Side-chain choices for a minibinder against a Fur family transcriptional regulator

The site on this Fur family transcriptional regulator poses a mixed chemical problem. The edge of a beta strand offers backbone hydrogen bonds, while the surface around it intermingles nonpolar, acidic and basic side chains. A binder has to fit that surface and compensate for the water it strips from any polar group. The starting design, an 84-residue minibinder, lays its first strand along the target's strand and rests its first helix alongside.

Target sequence: MKTDKISMTMKNEIENKLRDKNTKPTSMRILVYDFLASQQVALSLSEIENYFYPADRITLYRTLKTFEEKGIVHSIQENNTSKYRLCSDDCSEQTHRDWHLHLYCKICKQTTCRTDISFKQPSDAAVQIDEVRLFAKGICENCLPKSMQ

Starting binder: SNSIRLEIEFEDHITDEELLAIILFALREAARRSARRGRPASARLTLRRDGDNVLVLVLDDDGNAYLVVYDRRTGEARVARRLN

Computed backbone of the complex, before any changes:
């Protein structure tokens, strides 16, 4: 696989982001990062594999697992399928992090991470919250009729 | 530890402000239940538009069912009544 479709400026930016997460920027890692960065939705391994055809599925899986371990991506369970999306810069290793809503659209069947809706430990909560998982089923903005907006 | 899971379902248009307020309310309630029980808590929320209000049916994992009303005018969510 080649990185020649990625501008030198973008390639350098991706390399820096990977190194900031203690991840060596191999060509495969740069390509996978760039692809995930261009997506507005979380993708399954099969969807990522289809984009990178004929790349080896096991190599792609190991790349995603490394990214998950290093805090570069996070996985979302949907209908017994893991989907992957880039984390925000502060997702790794922190006990204090932004918790995001994941919306499954009943129309287009896509799951999106609503980064525009994020949560932190509520300041007036009676107790400390250690982990939050927020999953919604609804109709996404793109599938919502304009008359309902 | 206090681990919370919320599952939210809606088919009406719910604004980001409404959704945020409703989720924060539900997180507080679920966190209290988790701490009281010493184990994780979860709830299912079904949202429906009723004019300036959003009606929220809450089913928690202790079997409680109750109605929450979010009032756009005040920006607040509150328990309106118990259903069981």
């Amino acid at each position: 696989m080649k990185t020649d479709k990625i501008s030198m400026t973008m390639k350098n930016e991706i390399e820096n982001k990977l190194r900031d997460k203690n991840t060596k920027p191999t060509s495969m890692r740069i390509l996978v990062y760039d692809f995930l960065a261009s997506q507005q939705v979380a993708l399954s391994l099969s969807e990522i594999e289809n984009y990178f055809y004929p790349a080896d599925r096991i190599t792609l899986y190991r790349t995603l697992k490394t990214f998950e371990e290093k805090g570069i991506v996070h996985s979302i369970q949907e209908n017994n399928t893991s989907k992957y999306r880039l984390c925000s810069d502060d997702c790794s290793e922190q006990t204090h992090r932004d918790w995001h809503l994941h919306l499954y659209c009943k129309i287009c069947k896509q799951t999106t991470c609503r980064t525009d809706i994020s949560f932190k430990q509520p300041s007036d909560a009676a107790v400390q919250i250690d982990e939050v998982r927020l999953f919604a089923k609804g109709i996404c903005e793109n599938c919502l009729p304009k008359s309902m907006q | 530890s206090n681990s919370i899971r919320l599952e939210i379902e809606f088919e009406d248009h719910i604004t980001d402000e409404e959704l945020l307020a409703i989720i924060l309310f539900a997180l507080r309630e679920a966190a209290r239940r988790s701490a009281r029980r010493g184990r994780p808590a979860s709830a299912r929320l079904t949202l429906r538009r009723d004019g300036d209000n959003v009606l929220v049916l809450v089913l928690d994992d202790d079997g409680n069912a109750y109605l929450v009303v979010y009032d756009r005018r005040t920006g607040e969510a509150r328990v309106a009544r118990r259903l069981n």

All structures and changes in binding described here are computed, and none has been confirmed by measurement. Each variant is made from the best design so far, called the parent, and compared with it.

1. Arg28Glu reverses a charge in the binder's helix, where the arginine lies against target Asp124 and forms a salt bridge with it. Against the parent, this variant wins on predicted affinity. Glu28 only grazes target Phe119, while binder Ser3, Ile4 and Leu20 gain packing against target Glu131, Ile129 and Ile117, respectively. Binder Asp16 also loses its close approach to the like-charged target Asp116. The glutamate's own contacts do not explain the gain, which may come from these shifts elsewhere. Arg28Glu is carried forward.

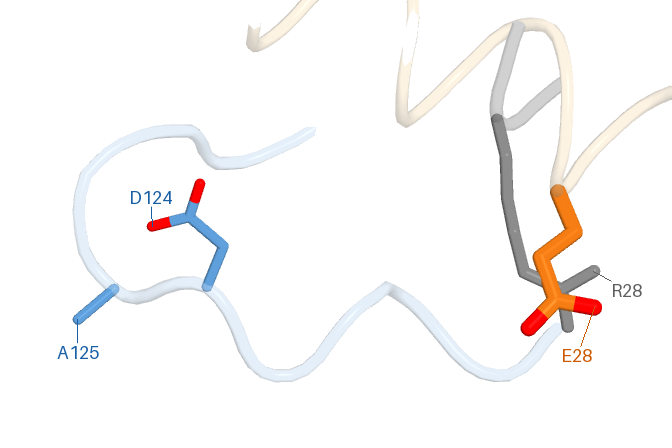
Arg28Glu, with the old side chain in gray, the new one in orange, and target Asp124 and Ala125 in blue. Only one of the repeated predictions is pictured each time, with dashes for its possible hydrogen bonds; a bond that most other predictions lack is treated as absent in the text.

2. Glu11Gln removes the charge from a binder loop residue that touches target Lys106 and makes a salt bridge to it. Set beside the parent, the variant is predicted to bind more weakly. Gln11 merely brushes target Lys106 and Ile139. Because glutamine is about the size of glutamate, the lost charge pairing is the likely cause. Glu11 stays.

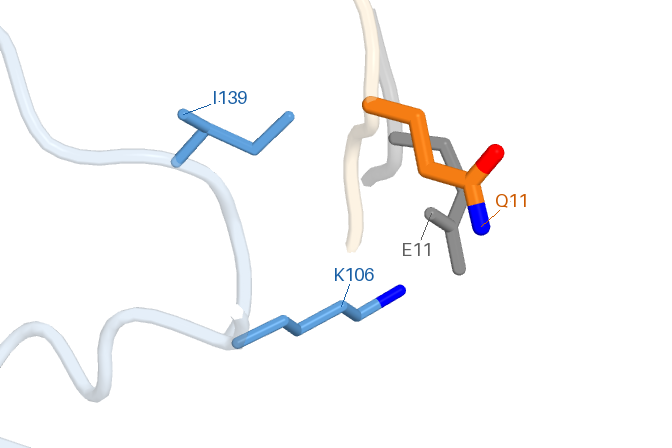
Glu11Gln beside target Lys106 and Ile139.

3. Leu6Trp enlarges a residue in the middle of the binder's first strand. The leucine rests on target Leu134, and its backbone hydrogen bonds to target Arg133 and Phe135. Checked in silico, the mutation looks like a large downgrade. No reliable bound arrangement emerges, so new contacts cannot be assigned. The indole ring is plausibly too bulky to let the strands pair, and Leu6 is kept.

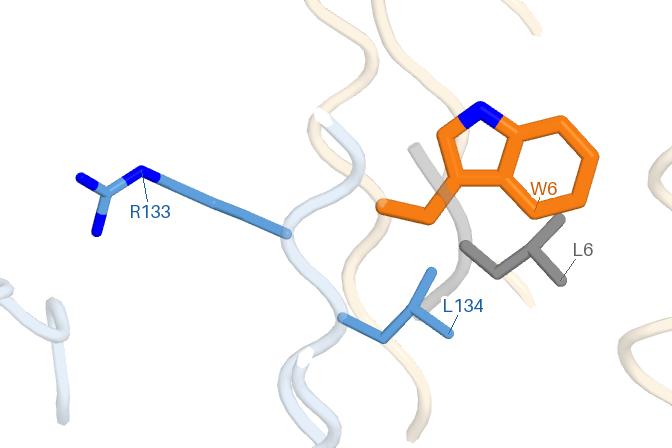
Leu6Trp with target Arg133 and Leu134.

4. Ile23Trp alters a binder helix residue that sits against target Leu101 and Leu134. For this binder, the mutation is expected to hinder binding severely. The variant cannot be placed on the target with confidence. Tryptophan is hydrophobic too, so the likely trouble is its shape: a broad, rigid ring could hold the helix away from the surface. Ile23 remains.

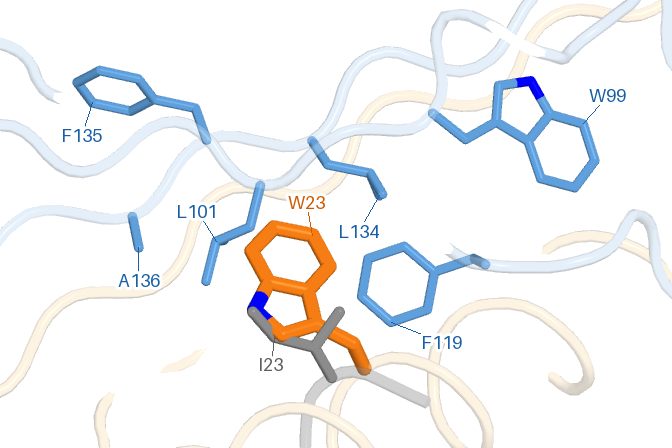
Ile23Trp among target Trp99, Leu101, Phe119 and Leu134.

5. Ile4Trp, Ile8Tyr and His13Met are made together. In the binder's strand, Ile4 touches target Ile129 and pairs with the backbone of Glu131 and Arg133, while Ile8 touches target Ala136 and pairs with Phe135 and Lys137. Binder His13, in a loop, contacts target Leu144 and Met148. Applied to this binder, the combination is predicted to be highly detrimental to binding. It yields no trustworthy complex. The aromatic rings may crowd the strand pairing, but no single mutation can be blamed from this result, and none is kept.

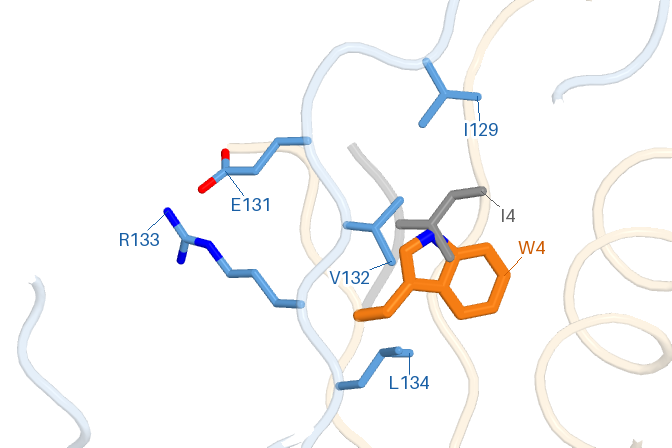
Ile4Trp, with the variant laid onto the parent's pose, near target Ile129, Glu131, Val132, Arg133 and Leu134.

6. Ile4Arg puts a long, charged side chain in place of the binder isoleucine that leans on target Ile129. Compared with the parent, predicted binding is far weaker. The bound geometry is too uncertain to interpret. Although target Glu131 is nearby and could in principle attract an arginine, the position probably needs compact nonpolar packing. The parent is unchanged.

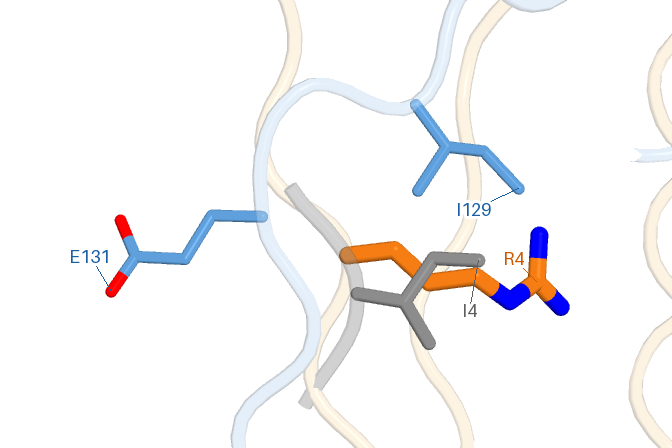
Ile4Arg next to target Ile129 and Glu131.

7. Asn2Arg, Asp16Phe and Leu19Val change the binder's strand and helix at once. Asn2 touches target Val127 and hydrogen bonds through its backbone to target Asp130. In the helix, Asp16 forms a salt bridge with target Arg114 but lies near target Glu141, and Leu19 contacts target Leu101. Against the parent, the variant loses heavily on predicted affinity. With no dependable model of the complex, the effects of altered charge, added bulk and a shortened side chain cannot be separated. All three mutations are dropped.

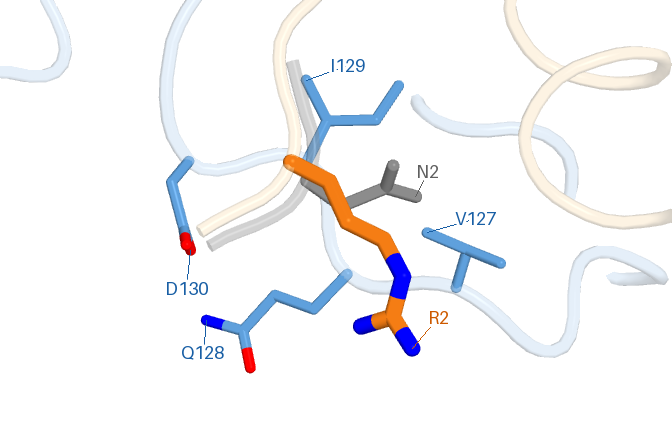
Asn2Arg alongside target Val127, Gln128, Ile129 and Asp130.

8. Ile4Tyr places an aromatic ring at the binder strand position that meets target Ile129 and pairs with target Glu131 and Arg133. Relative to the parent, the variant is computed to bind much more weakly. It finds no convincing position on the target. Tyrosine and arginine each fare badly here despite their different chemistry, which suggests little room for a larger or more polar side chain. Ile4 is retained.

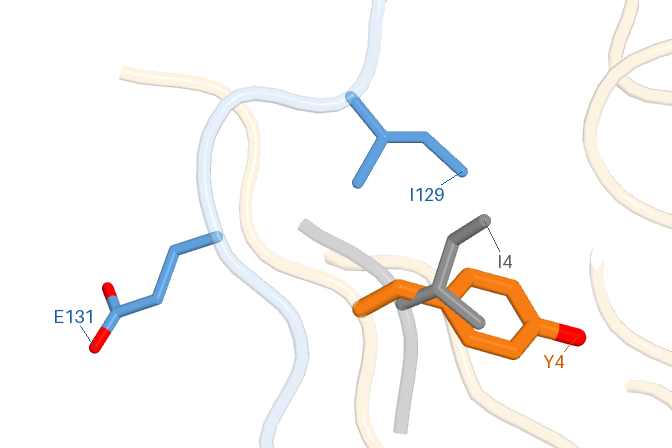
Ile4Tyr with target Ile129 and Glu131.

9. Asp16Ala, Leu20Gly and Ser34Ile all fall in the binder's helix. Asp16 pairs with target Arg114 close to the acidic target Glu141, Leu20 rests on target Ile117, and Ser34 scarcely reaches target Ile129. Checked in silico, the set looks like an upgrade. Ala16 now contacts target Ile117, as does binder Leu19, while Gly20 only skims target Ile117 and Phe119. Ile34 meets target Val127, and binder Asn2 gains a hydrogen bond to the backbone of target Gln128. Less charge repulsion and new nonpolar contact may outweigh the lost salt bridge and leucine packing, though the credit cannot be divided. All three mutations pass into the new parent.

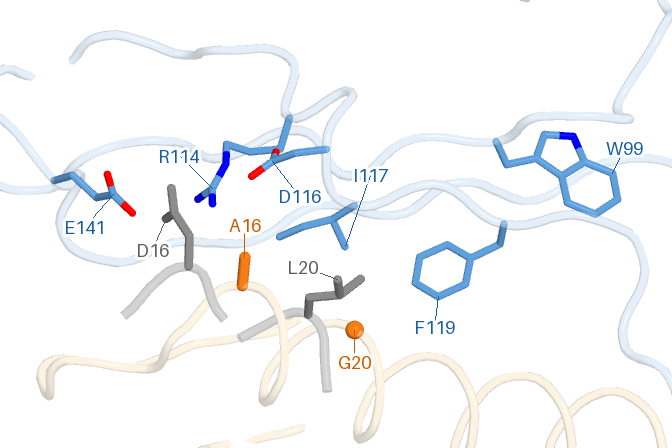
Asp16Ala and Leu20Gly near target Arg114, Asp116, Ile117, Phe119 and Glu141.

10. Asn2Met changes the start of the binder's strand. The asparagine touches target Ile129, hydrogen bonds to the backbone of target Gln128, and uses its own backbone to bond with target Asp130. For this binder, the mutation is modelled as roughly binding-neutral. Met2 gives up the Gln128 and Ile129 contacts but pairs its backbone with target Asp130 and Glu131. Main-chain bonding may be what matters most here. The parent keeps Asn2.

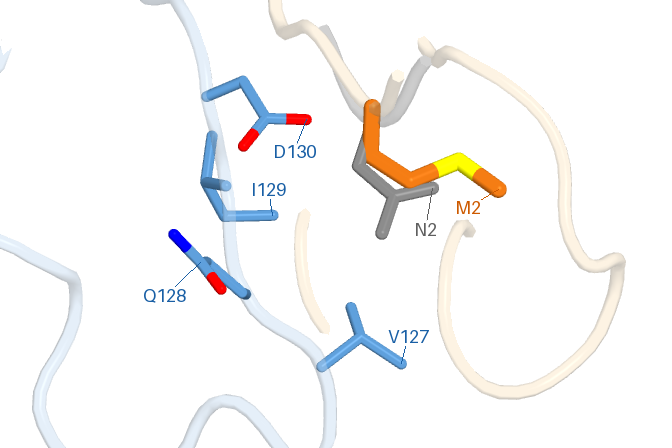
Asn2Met beside target Val127, Gln128, Ile129 and Asp130.

11. Ser3Arg adds a positive charge to the binder's strand, where the serine lies against target Glu131. Applied to this binder, it is predicted to be about neutral for binding. Arg3 touches the same glutamate without forming a salt bridge, so merely bringing opposite charges near each other seems to add little. Ser3 stays.

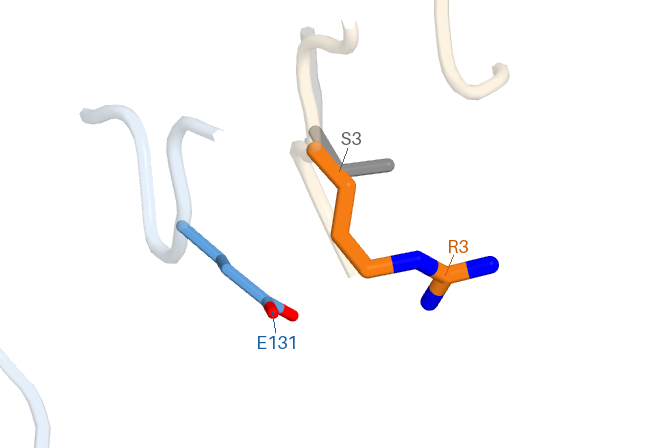
Ser3Arg and target Glu131.

12. Glu9Asp shortens an acidic residue in the binder's strand that both packs against target Lys106 and forms a salt bridge with it. Compared with the parent, predicted binding is about equivalent. Asp9 keeps the salt bridge without the packing, and binder Ala31 loses contact with target Pro122. The charge pair apparently tolerates either length. Glu9 is kept.

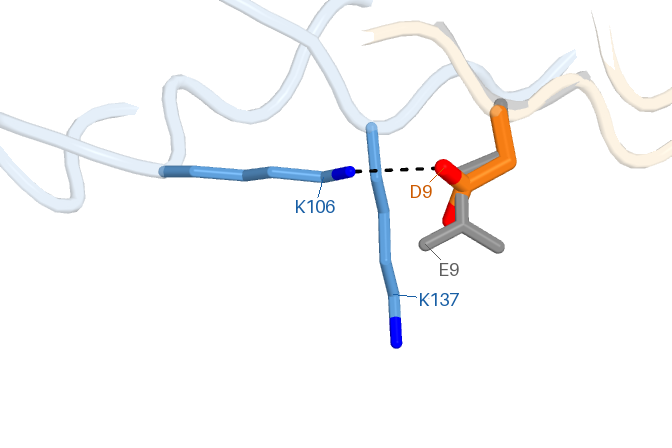
Glu9Asp near target Lys106 and Lys137.

13. Leu6Pro replaces the binder leucine that contacts target Leu134 and pairs with the backbone of target Arg133 and Phe135. Against the parent, the variant loses by a wide margin on predicted affinity. No credible complex is obtained. Proline lacks the amide hydrogen needed for strand pairing and restricts the backbone, so it probably disrupts the shared sheet. Leu6 remains.

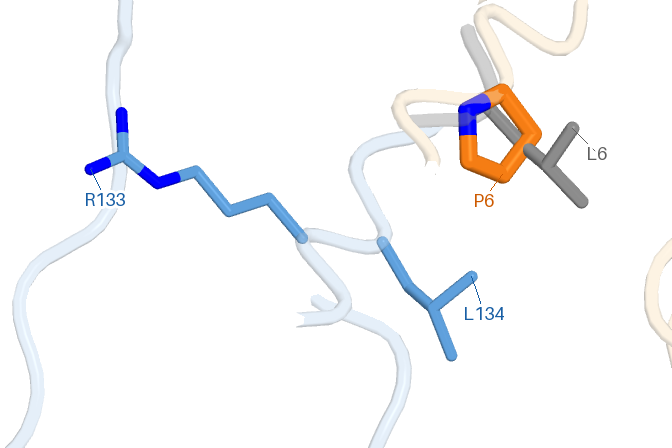
Leu6Pro beside target Arg133 and Leu134.

14. Leu24Gln puts a polar amide on the binder's helix, where the leucine rests against target Phe119. Set beside the parent, the variant is predicted to bind more tightly. Gln24 lies against target Lys120 and hydrogen bonds to its backbone. Binder Glu28 now touches target Pro122 and bonds to the backbone of target Ser123 and Asp124, although binder Ile34 loses its contact with target Val127. The likely explanation is that this target loop has free backbone groups that polar side chains can satisfy. Leu24Gln is carried forward.

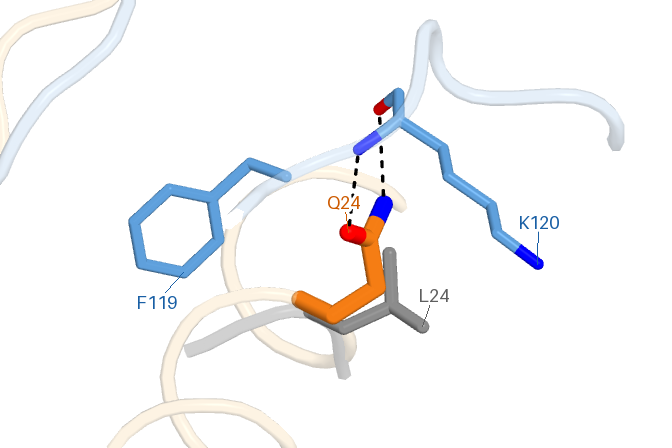
Leu24Gln with target Phe119 and Lys120.

15. Leu27Val trims a binder helix residue that contacts target Phe119 and Val132. Checked in silico, it looks like a downgrade. Val27 touches target Phe119 and Pro122 but no longer reaches Val132, which binder Ile4 now contacts. Binder Asn2 also loses its backbone pairing with target Glu131, and binder Ala16 parts from target Ile117. Valine's shorter reach and lower preference for helices may both contribute. Leu27 is retained.

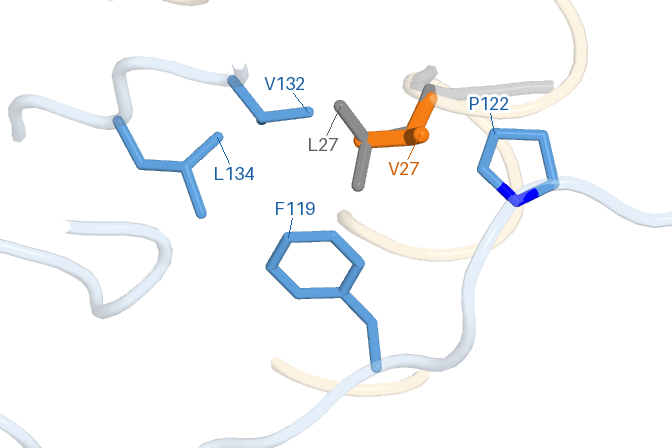
Leu27Val among target Phe119, Pro122, Val132 and Leu134.

16. Ile8Val shortens the binder strand residue that sits on target Ala136 and pairs with the backbone of target Phe135 and Lys137. For this binder, the mutation is expected to leave binding about the same. Val8 preserves all of these contacts, probably because it is also a beta-branched residue well suited to strands. The parent keeps Ile8.

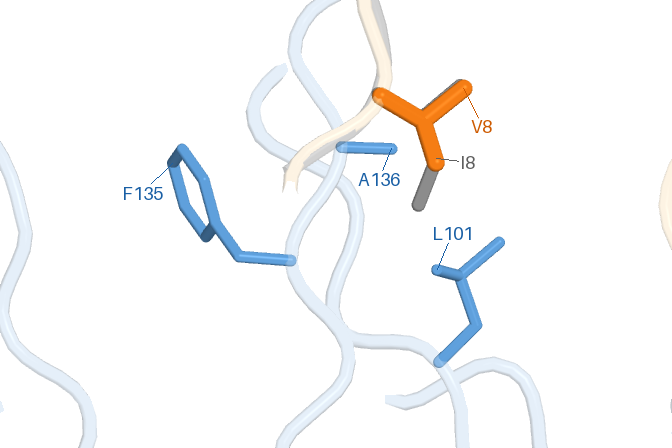
Ile8Val near target Leu101, Phe135 and Ala136.

17. Ile8Met, Leu27Lys and Glu28Lys are combined. Binder Ile8 contacts target Ala136 within the paired strands, Leu27 meets target Phe119 and Val132, and Glu28 touches target Pro122 and hydrogen bonds to Ser123 and Asp124. Applied to this binder, the set is predicted to be strongly detrimental to binding. Met8 keeps the isoleucine's contacts. Lys27 loses target Phe119, lies against Pro122 and Val132, and bonds to the backbone of Lys120. Lys28 forfeits the glutamate's hydrogen bonds and hardly reaches target Asp124, while binder Phe10 loses contact with target Leu103. A charge in nonpolar surroundings and the lost loop bonds are plausible causes, but the mutations are not tested separately. None is kept.

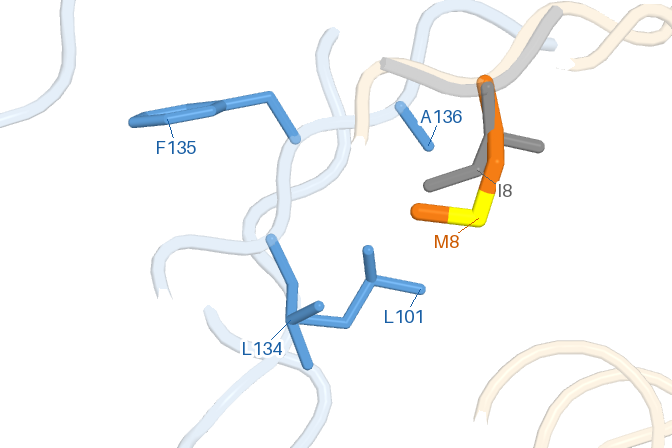
Ile8Met with target Leu101, Leu134, Phe135 and Ala136.

The best design overall is variant 14, which carries Asp16Ala, Leu20Gly, Leu24Gln, Arg28Glu and Ser34Ile. It is predicted to bind far better than the starting design, and its interface is modelled with confidence.

Final binder: SNSIRLEIEFEDHITAEELGAIIQFALEEAARRIARRGRPASARLTLRRDGDNVLVLVLDDDGNAYLVVYDRRTGEARVARRLN

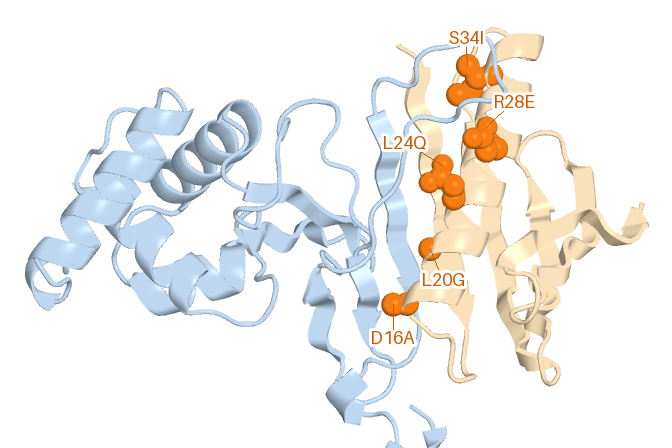
The whole final complex, with the target in pale blue, the binder in pale orange, and side chains that differ from the start as orange spheres.

For this target, the predictions favor an unbroken binder strand that pairs with the target backbone from Asp130 to Lys137. Aliphatic side chains of moderate size support that pairing: isoleucine at binder position 4, leucine at 6, and isoleucine or valine at 8. On the helix, binder Ile23 and Leu27 cover the nonpolar patch formed by target Leu101, Phe119, Val132 and Leu134.

Around this core, the predictions favor acidic residues facing target Lys106, with glutamate at binder position 11 and either glutamate or aspartate at 9. They also favor hydrogen-bonding side chains, binder Gln24 and Glu28, along the target loop from Lys120 to Asp124. Small residues at binder positions 16 and 20 and isoleucine at 34 are supported only as a group, while positions 2 and 3 show some tolerance. The changes to avoid in the binder are aromatic bulk at 4, 6 or 23, arginine at 4, proline at 6, loss of the charge at 11 and shortening to valine at 27. Lysines at 27 and 28 are also suspect, although that evidence comes only from a combined variant.